The target was a copper tolerance protein from Castellaniella, possibly a single domain of it.

Target sequence: MPAHAPAHTPAHAQEHAQPERVIEIAMDDAMRFHPDRIPVRPGETVRLRLHNAGRLSHEFVLGKLDEILAHAQEMRAHPGMPAHHEANALTLEPGRSGELVWTFGQPGTLDFACTIPGHYEAGMRGQFLIE

Starting antibody Fv, numbered sequentially along each chain: VH: EVQLQESGPSLVKPSQTLSLTCSVTGDSMSVFFLSWIRKFPGNKLEYMGYITTDGKKKYHPSLKSRISITRDTSKNQYYLQLNSVTTEDTATYYCASLFLDVWGAGTTVTVSS VL: DIVLTQSPATLSVTPGDSVSLSCRASQSVYFYLHWYQQKSHESPRLLIKYADELESGIPSRFSGSGSGTDFTLSINSVETEDFGMYFCQQSFYFPFTFGGGTKLEIK

Modelled complex:
Amino acid sequence: MPAHAPAHTPAHAQEHAQPERVIEIAMDDAMRFHPDRIPVRPGETVRLRLHNAGRLSHEFVLGKLDEILAHAQEMRAHPGMPAHHEANALTLEPGRSGELVWTFGQPGTLDFACTIPGHYEAGMRGQFLIE
Amino acid sequence: EVQLQESGPSLVKPSQTLSLTCSVTGDSMSVFFLSWIRKFPGNKLEYMGYITTDGKKKYHPSLKSRISITRDTSKNQYYLQLNSVTTEDTATYYCASLFLDVWGAGTTVTVSS
Amino acid sequence: DIVLTQSPATLSVTPGDSVSLSCRASQSVYFYLHWYQQKSHESPRLLIKYADELESGIPSRFSGSGSGTDFTLSINSVETEDFGMYFCQQSFYFPFTFGGGTKLEIK
């Protein structure tokens, strides 16, 4: 879970802010996000537009590190999990795009990563810098 | 299935460059990240670095000034260069997949005058 | 760098004994901890990945457990082919690191 600032607060977070900024993030088979360090402001709501430019499936999981790694462990336990869109996560097949709307909380950092086995180890991760 | 085989000199003089080749055979259609690992006398293992399919590299910080890992995709070969070697670089050198589930047979390199 | 400390350095056992090998990380590596066997004159062989997942083709007498900083490799009823070196390796923080090894030898 994001520490005390989940953007997926039911109705309240989504209703409070319409996305005013679109951030585009590409994922590729070099196990990278482009960009992988993204400044945002506290309280800002953004539309994250993700695109898988590779030939492998990739995932975008957003949260505190412990939450991302809990997601990774769940993926290992349930290979081929059917959910392609969660409040904080998207799994994208080759060439596909998807969106997440997120409201950032207090100053600090918020991590994102691909938790598909091997992709995280190869460095497929990044950070939002809430400043 | 993927097989890996290291090749190169078994003896290198101090201050020279150690150059090794890893040849990949078998199923080469998957994404394949290649790692170099070495084992010193006394059974100490060191992860030296890796290269991705598009040529991006990550090197152990202690080796960063001396190491180069490269790839020739047309030959299915990966290369390790280690500059300015000393006797402390004497080791068995392995190439392996990123997850270290596939290893080459290893090649022993002695650095000696 | 994350230091992995393996203990004991040497285990002397009789075939049929059950043993546990310890790996302790200097900071949490979550479940990104893997176990390898290396026999004399051979390459390392992956046994356990992600703390507790048995690699395909590895006998079921091997198992792994732990998370965070404390990990265990267990061998239930050691067989003669099991003697050799055992290494843990973390893949959470670069540079990836190995433990110093445990030698499993015949008593």

All structures and binding effects described here were computed, and none was measured.

The first trial, heavy D54S, greatly underperformed the starting baseline in silico. Heavy Asp54, in CDR-H2, had rested against the target's Ala30, close to the like-charged Asp28. Serine would remove that repulsion, yet the variant had no reliable pose, so its contacts could not explain the loss.

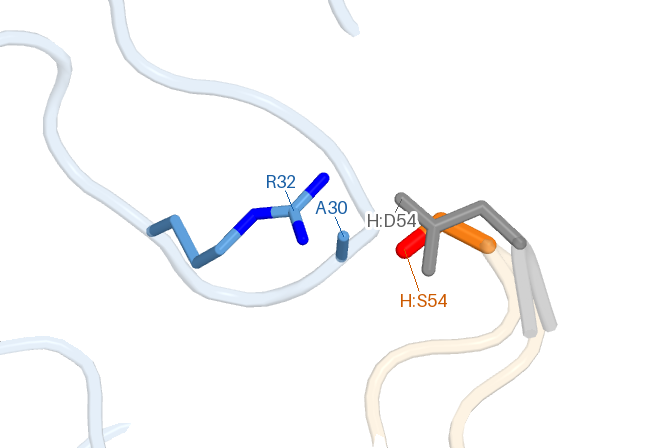
Heavy D54S laid onto the earlier design's pose near Ala30 and Arg32, with the old side chain gray, the new one orange and target residues blue. Each close-up shows one of several predicted models, with close polar atoms joined by dashes; the text goes by what most predictions agree on, which may be fewer bonds.

With light D52N, in CDR-L2, the modelled interaction became stronger. The aspartate had formed a salt bridge with Arg76 on a target helix, whereas the neutral asparagine made no lasting contact. Light Tyr50 also lost its backbone hydrogen bond to Arg76, and heavy Val31 left the target's Leu56. These losses did not account for the gain, but they suggested that the salt bridge was dispensable. The variant became the baseline.

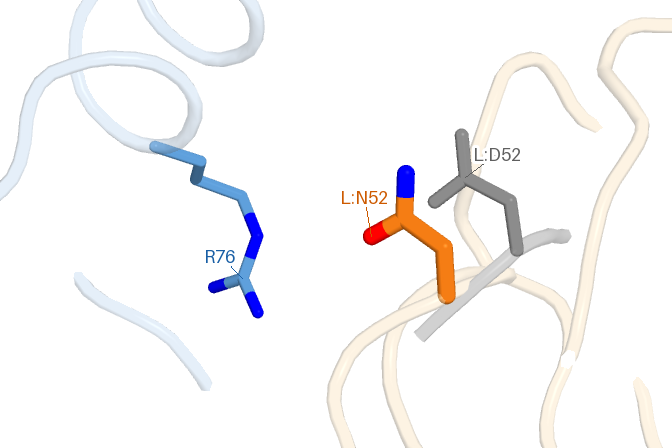
Light D52N beside target Arg76.

Heavy D54S, repeated on this baseline, again made the modelled interaction much weaker and yielded no dependable pose. Here the aspartate had both touched the target's Ala30 and paired with its Arg32. Serine cannot supply that charge, although the earlier loss, with no such salt bridge at stake, suggested a wider role for the aspartate, perhaps in shaping the loop.

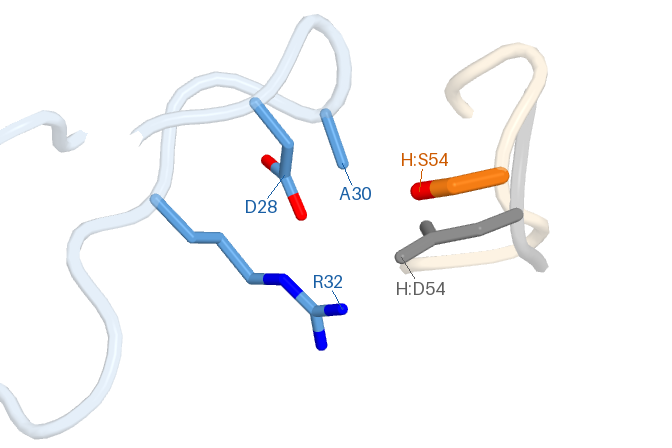
Heavy D54S laid onto the earlier design's pose, with target Asp28, Ala30 and Arg32.

Light Y50M underperformed in silico by a wide margin. This CDR-L2 tyrosine had lain against the target's Arg76, Pro117 and Glu121, hydrogen bonding to Glu121 and the backbone of Gly118. Methionine has neither the ring nor the hydroxyl, but the variant could not be placed with confidence, leaving it unclear which difference, if either, mattered.

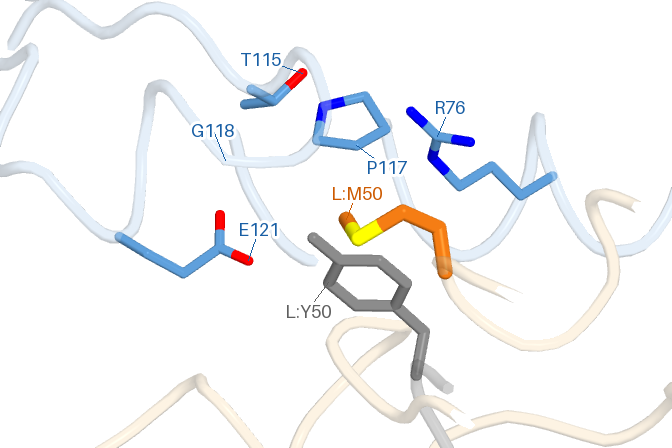
Light Y50M among target Arg76, Thr115, Pro117, Gly118 and Glu121.

The next trial combined heavy F33L/K56R with light Y32F/E53I and outperformed the baseline in silico. At heavy position 56, lysine had merely leaned on the target's Arg32. Arginine kept that contact despite the like charge, and its guanidinium group could also hydrogen bond to the target backbone at Ala30 and Ala122. Heavy Leu33, in CDR-H1, retained the phenylalanine's contact with target Ala122 but not with Met31. Light Phe32, in CDR-L1, met target Leu69, Tyr120 and Glu121 just as tyrosine had, while light Ile53 replaced a salt bridge to target Arg76 with nonpolar packing. The backbone bonds were a plausible source of the gain, but no mutation was isolated, and all four were carried forward.

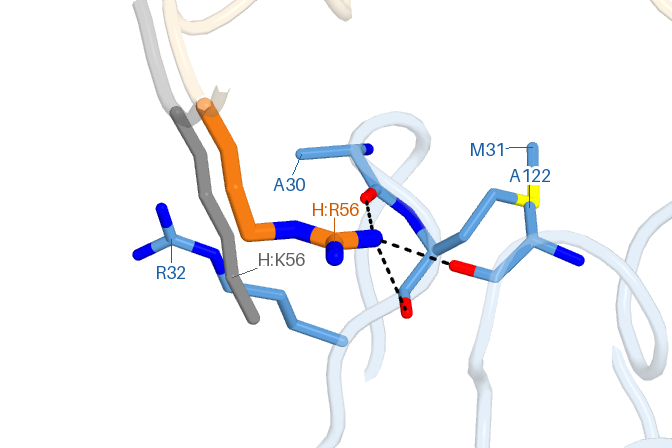
Heavy K56R with target Ala30, Met31, Arg32 and Ala122.

Heavy L33S/T52S/F99E together with light F96I left the modelled interaction far weaker. Heavy Ser33 no longer reached the target's Ala122, and heavy Glu99 gave up the phenylalanine's packing on Pro117 and Gly118, only grazing Met31. Heavy Ser52 brushed target Ala30, and light Ile96 lost a marginal contact with Glu121. Although heavy Thr53 gained a hydrogen bond to the backbone of target Asp29, heavy Phe32 left Met31 and heavy Arg56 lost its backbone bonds. This broad loosening could not be assigned to any one mutation.

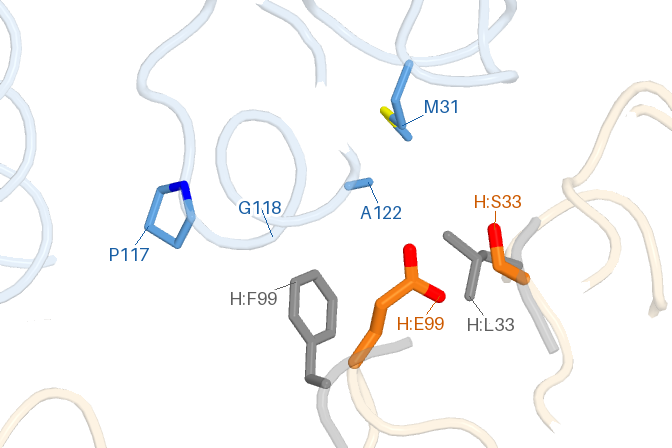
Heavy F99E and L33S with target Met31, Pro117, Gly118 and Ala122.

Heavy T53P performed about as well as the baseline in silico and was not kept. Threonine had only skimmed the target's Asp29 and Ala30, while proline settled against Ala30. This part of CDR-H2 apparently tolerated a rigid residue without profiting from it.

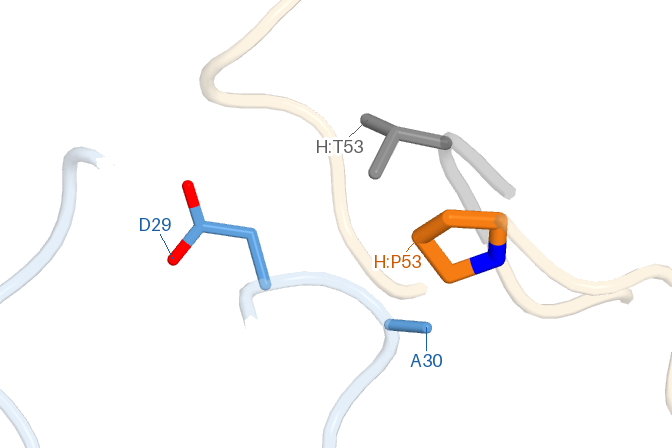
Heavy T53P next to target Asp29 and Ala30.

Light Y50E left the modelled interaction essentially unchanged, and tyrosine stayed. Glutamate maintained the packing on target Arg76 and Pro117 and formed a salt bridge with Arg76, but it lost the hydrogen bonds to Gly118 and Glu121 and brought a negative charge close to the latter. The gains and costs may have cancelled.

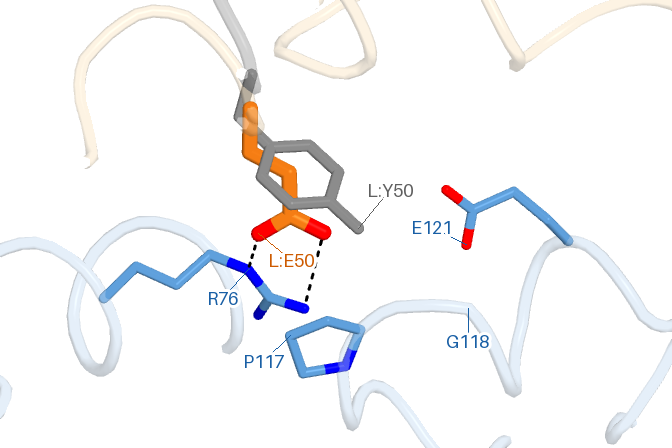
Light Y50E with target Arg76, Pro117, Gly118 and Glu121.

Light Y50L likewise matched the baseline in silico without displacing it. Leucine lay against target Arg76 and Pro117 and made no polar contacts, which implied that the tyrosine's hydrogen bonds were not essential on this baseline. The contacts did not reveal why methionine, also nonpolar, had fared so differently on an earlier one.

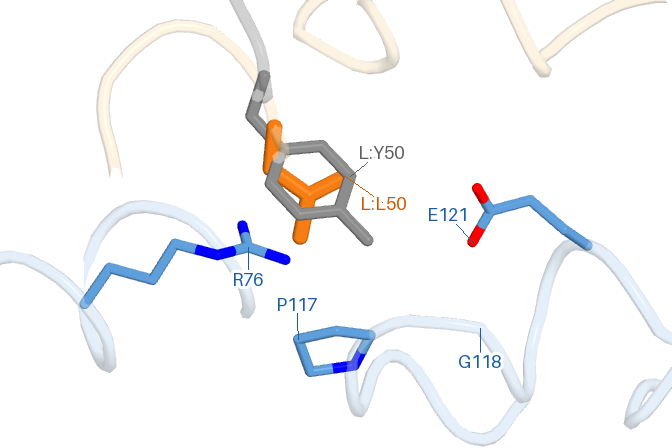
Light Y50L with target Arg76, Pro117, Gly118 and Glu121.

Heavy F99D, in CDR-H3, strengthened the modelled interaction and was adopted. Phenylalanine had covered the target loop at Pro117 and Gly118, while aspartate made no persistent contact. Elsewhere, light Phe92 gained a backbone hydrogen bond to target Arg125, and heavy Asp54 traded its salt bridge with Arg32 for contact with Asp29. The benefit therefore seemed indirect, perhaps because removing the ring let the antibody seat differently. It also cautioned against blaming the earlier F99E combination simply on an acid at this position.

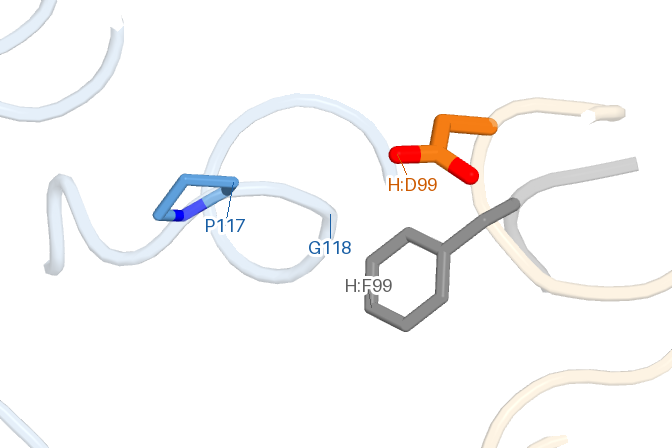
Heavy F99D beside target Pro117 and Gly118.

Light F31M, in CDR-L1, underperformed the new baseline in silico. The ring had spanned Leu69, Ala72 and Gln73 along the target helix, but methionine reached only Gln73. Light Asn52 and the backbone of light Tyr50 gained hydrogen bonds to Gln73, and heavy Leu33 closed on target Ala122. However, CDR-H2 lost the hydrogen bond from heavy Tyr50 to Ala122, along with the contacts of heavy Thr52 and Asp54 with target Ala30 and Asp29, respectively. A broad ring appeared to suit the helix face better than a flexible chain.

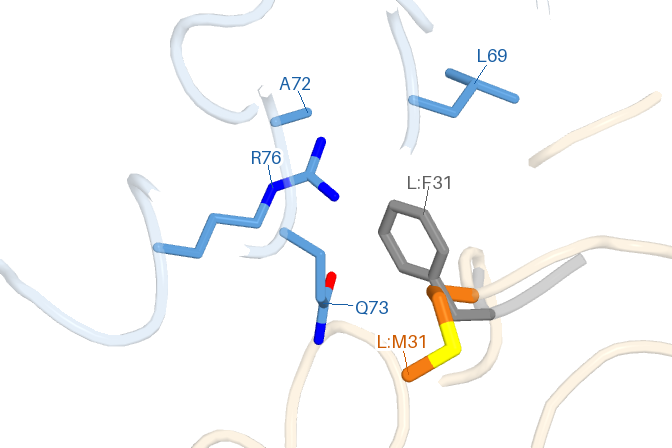
Light F31M with target Leu69, Ala72, Gln73 and Arg76.

For the neighbouring light Y30H, the modelled interaction held about steady, and the baseline was retained. Histidine rested on target Leu69 as tyrosine had, suggesting that a smaller, more polar ring sufficed for this contact.

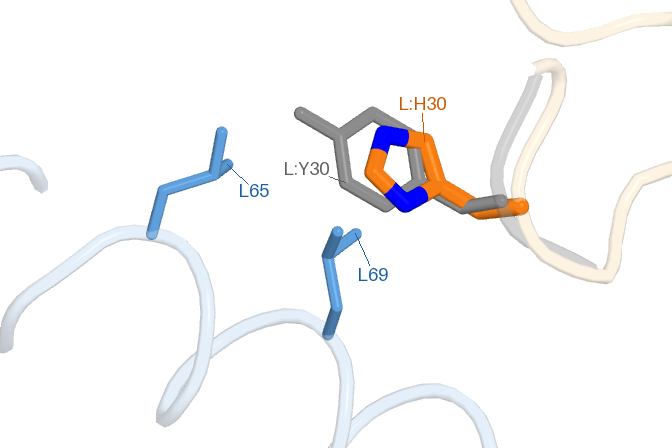
Light Y30H near target Leu65 and Leu69.

Light F92L, in CDR-L3, made the modelled interaction much weaker. Leucine still touched target Leu69 and Tyr120, but the backbone hydrogen bond to Arg125 disappeared, as did the same CDR-H2 contacts lost with light F31M. Gains between light Ser91 and target Glu121, heavy Leu33 and Ala122, and heavy Asp54 and Arg32 did not compensate. Because the lost bond to Arg125 came from the main chain, the ring may have served to hold the loop in position.

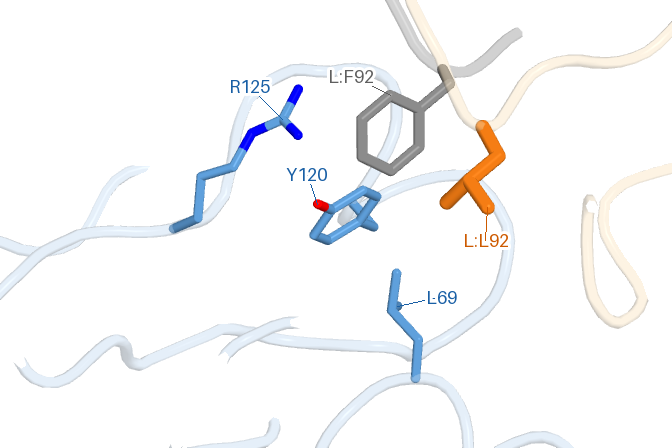
Light F92L with target Leu69, Tyr120 and Arg125.

Heavy T53S combined with light Y30V/Y50N/S91N heavily underperformed in silico. In the baseline, light Tyr30 had contacted target Leu69, and light Tyr50 had engaged Arg76 and Glu121, while heavy Thr53 and light Ser91 made only glancing contacts. Removing both rings may have cost too much packing, but no trustworthy pose emerged to test that idea.

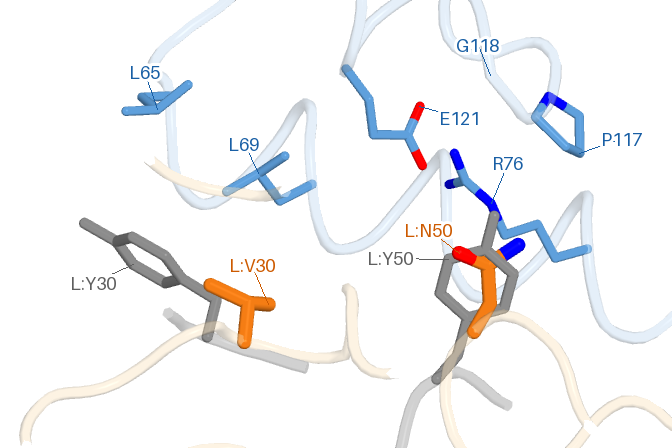
Light Y50N and Y30V with target Leu65, Leu69, Arg76, Pro117, Gly118 and Glu121.

The modelled interaction also weakened sharply with light Y50R. Locally, arginine looked well suited: it turned the tyrosine's hydrogen bond with target Glu121 into a salt bridge, packed against Arg76 and Pro117, and added hydrogen bonds involving its own backbone and that of target Thr115. Farther away, heavy Leu33 and Asp54 regained target Ala122 and Arg32, but heavy Phe32 left His119, and heavy Thr52 and Asp54 left Ala30 and Asp29, respectively. Accommodating the long, charged side chain may have displaced the heavy chain.

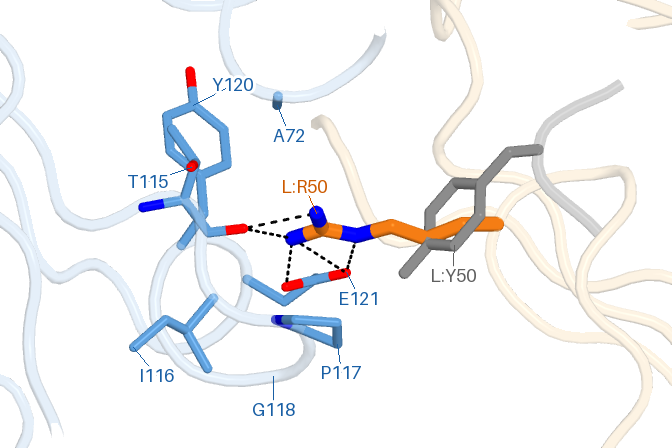
Light Y50R with target Ala72, Thr115, Ile116, Pro117, Gly118, Tyr120 and Glu121.

Heavy R56V with light Y30L/F92E/F96N substantially underperformed the baseline in silico. Heavy Val56 still touched target Ala30 but could not make the arginine's bonds to the target backbone. Light Glu92 formed a salt bridge with target Arg125 at the expense of packing on Leu69 and Tyr120. Light Asn96 lost target Glu121, while light Leu30 stayed on Leu69. Heavy Tyr50 and Leu98 also lost their respective holds on target Ala122 and Gly118. The new salt bridge evidently did not offset these losses, whose individual costs remained unresolved.

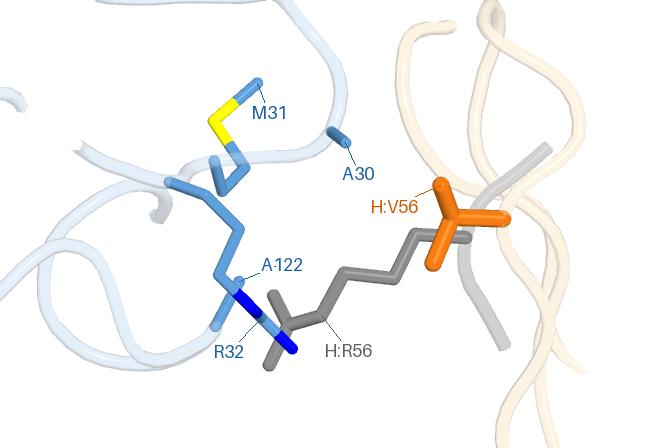
Heavy R56V with target Ala30, Met31, Arg32 and Ala122.

Heavy L33F, which restored the starting residue, gave a far weaker modelled interaction. Leucine had only brushed target Gly118 and Ala122, whereas phenylalanine pressed against Ala30, Met31 and Ala122. Heavy Asp54 recovered its salt bridge with target Arg32, but the CDR-H2 contacts lost with light F31M and F92L vanished again. On this baseline, the larger ring may have crowded the neighbouring loop out of place.

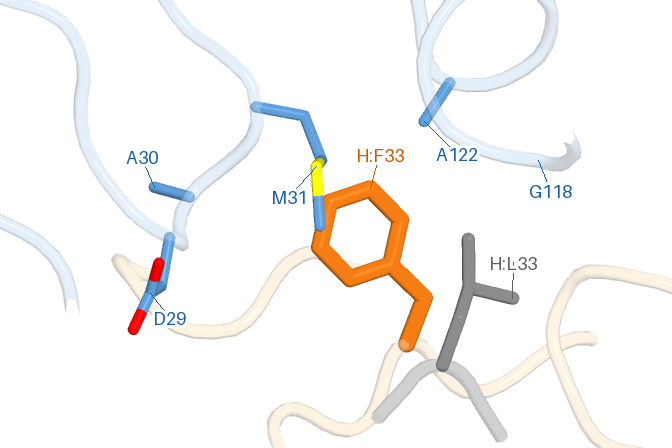
Heavy L33F with target Asp29, Ala30, Met31, Gly118 and Ala122.

The best design overall carried heavy F33L/K56R/F99D and light Y32F/D52N/E53I. It far outperformed the starting antibody in silico, and its interface was predicted with confidence.

Final sequence: VH: EVQLQESGPSLVKPSQTLSLTCSVTGDSMSVFLLSWIRKFPGNKLEYMGYITTDGRKKYHPSLKSRISITRDTSKNQYYLQLNSVTTEDTATYYCASLDLDVWGAGTTVTVSS VL: DIVLTQSPATLSVTPGDSVSLSCRASQSVYFFLHWYQQKSHESPRLLIKYANILESGIPSRFSGSGSGTDFTLSINSVETEDFGMYFCQQSFYFPFTFGGGTKLEIK

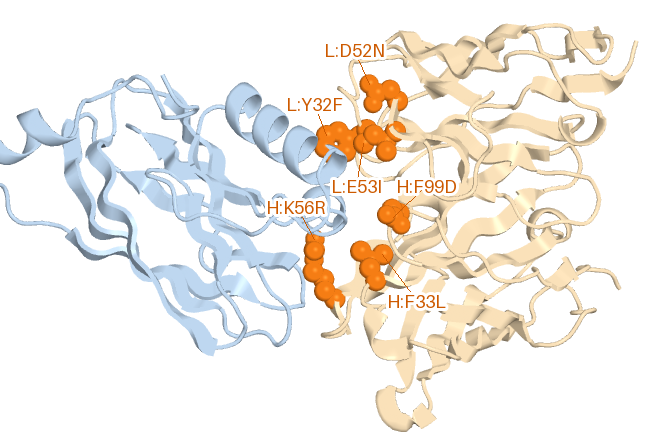
The whole final complex, with the target pale blue, the binder pale orange and side chains that differ from the start shown as orange spheres.

On the light chain, the predictions favored aromatic cover for the target surface around Leu69 and Tyr120. Phenylalanine was preferred to methionine at light position 31 and to leucine at light 92, where the backbone also bonded to target Arg125. Light Phe32 added to this cover, and light 30 accepted tyrosine or histidine. Target Arg76 did not appear to need acidic partners, since asparagine at light 52 and isoleucine at light 53 served well. Light 50, between target Arg76 and Glu121, tolerated tyrosine, leucine or glutamate, while methionine and arginine were disfavored on the baselines tested.

On the heavy chain, the predictions favored keeping CDR-H2 seated against target Asp29, Ala30 and Ala122, with aspartate at heavy 54 and with heavy Tyr50 and Arg56 hydrogen bonding to the target backbone. Leucine at heavy 33 and aspartate at heavy 99 were preferred to phenylalanine, even though the rings touched more of the target. The changes to avoid were those that stripped rings from light 31 or 92, or gained local packing or a salt bridge while unseating CDR-H2.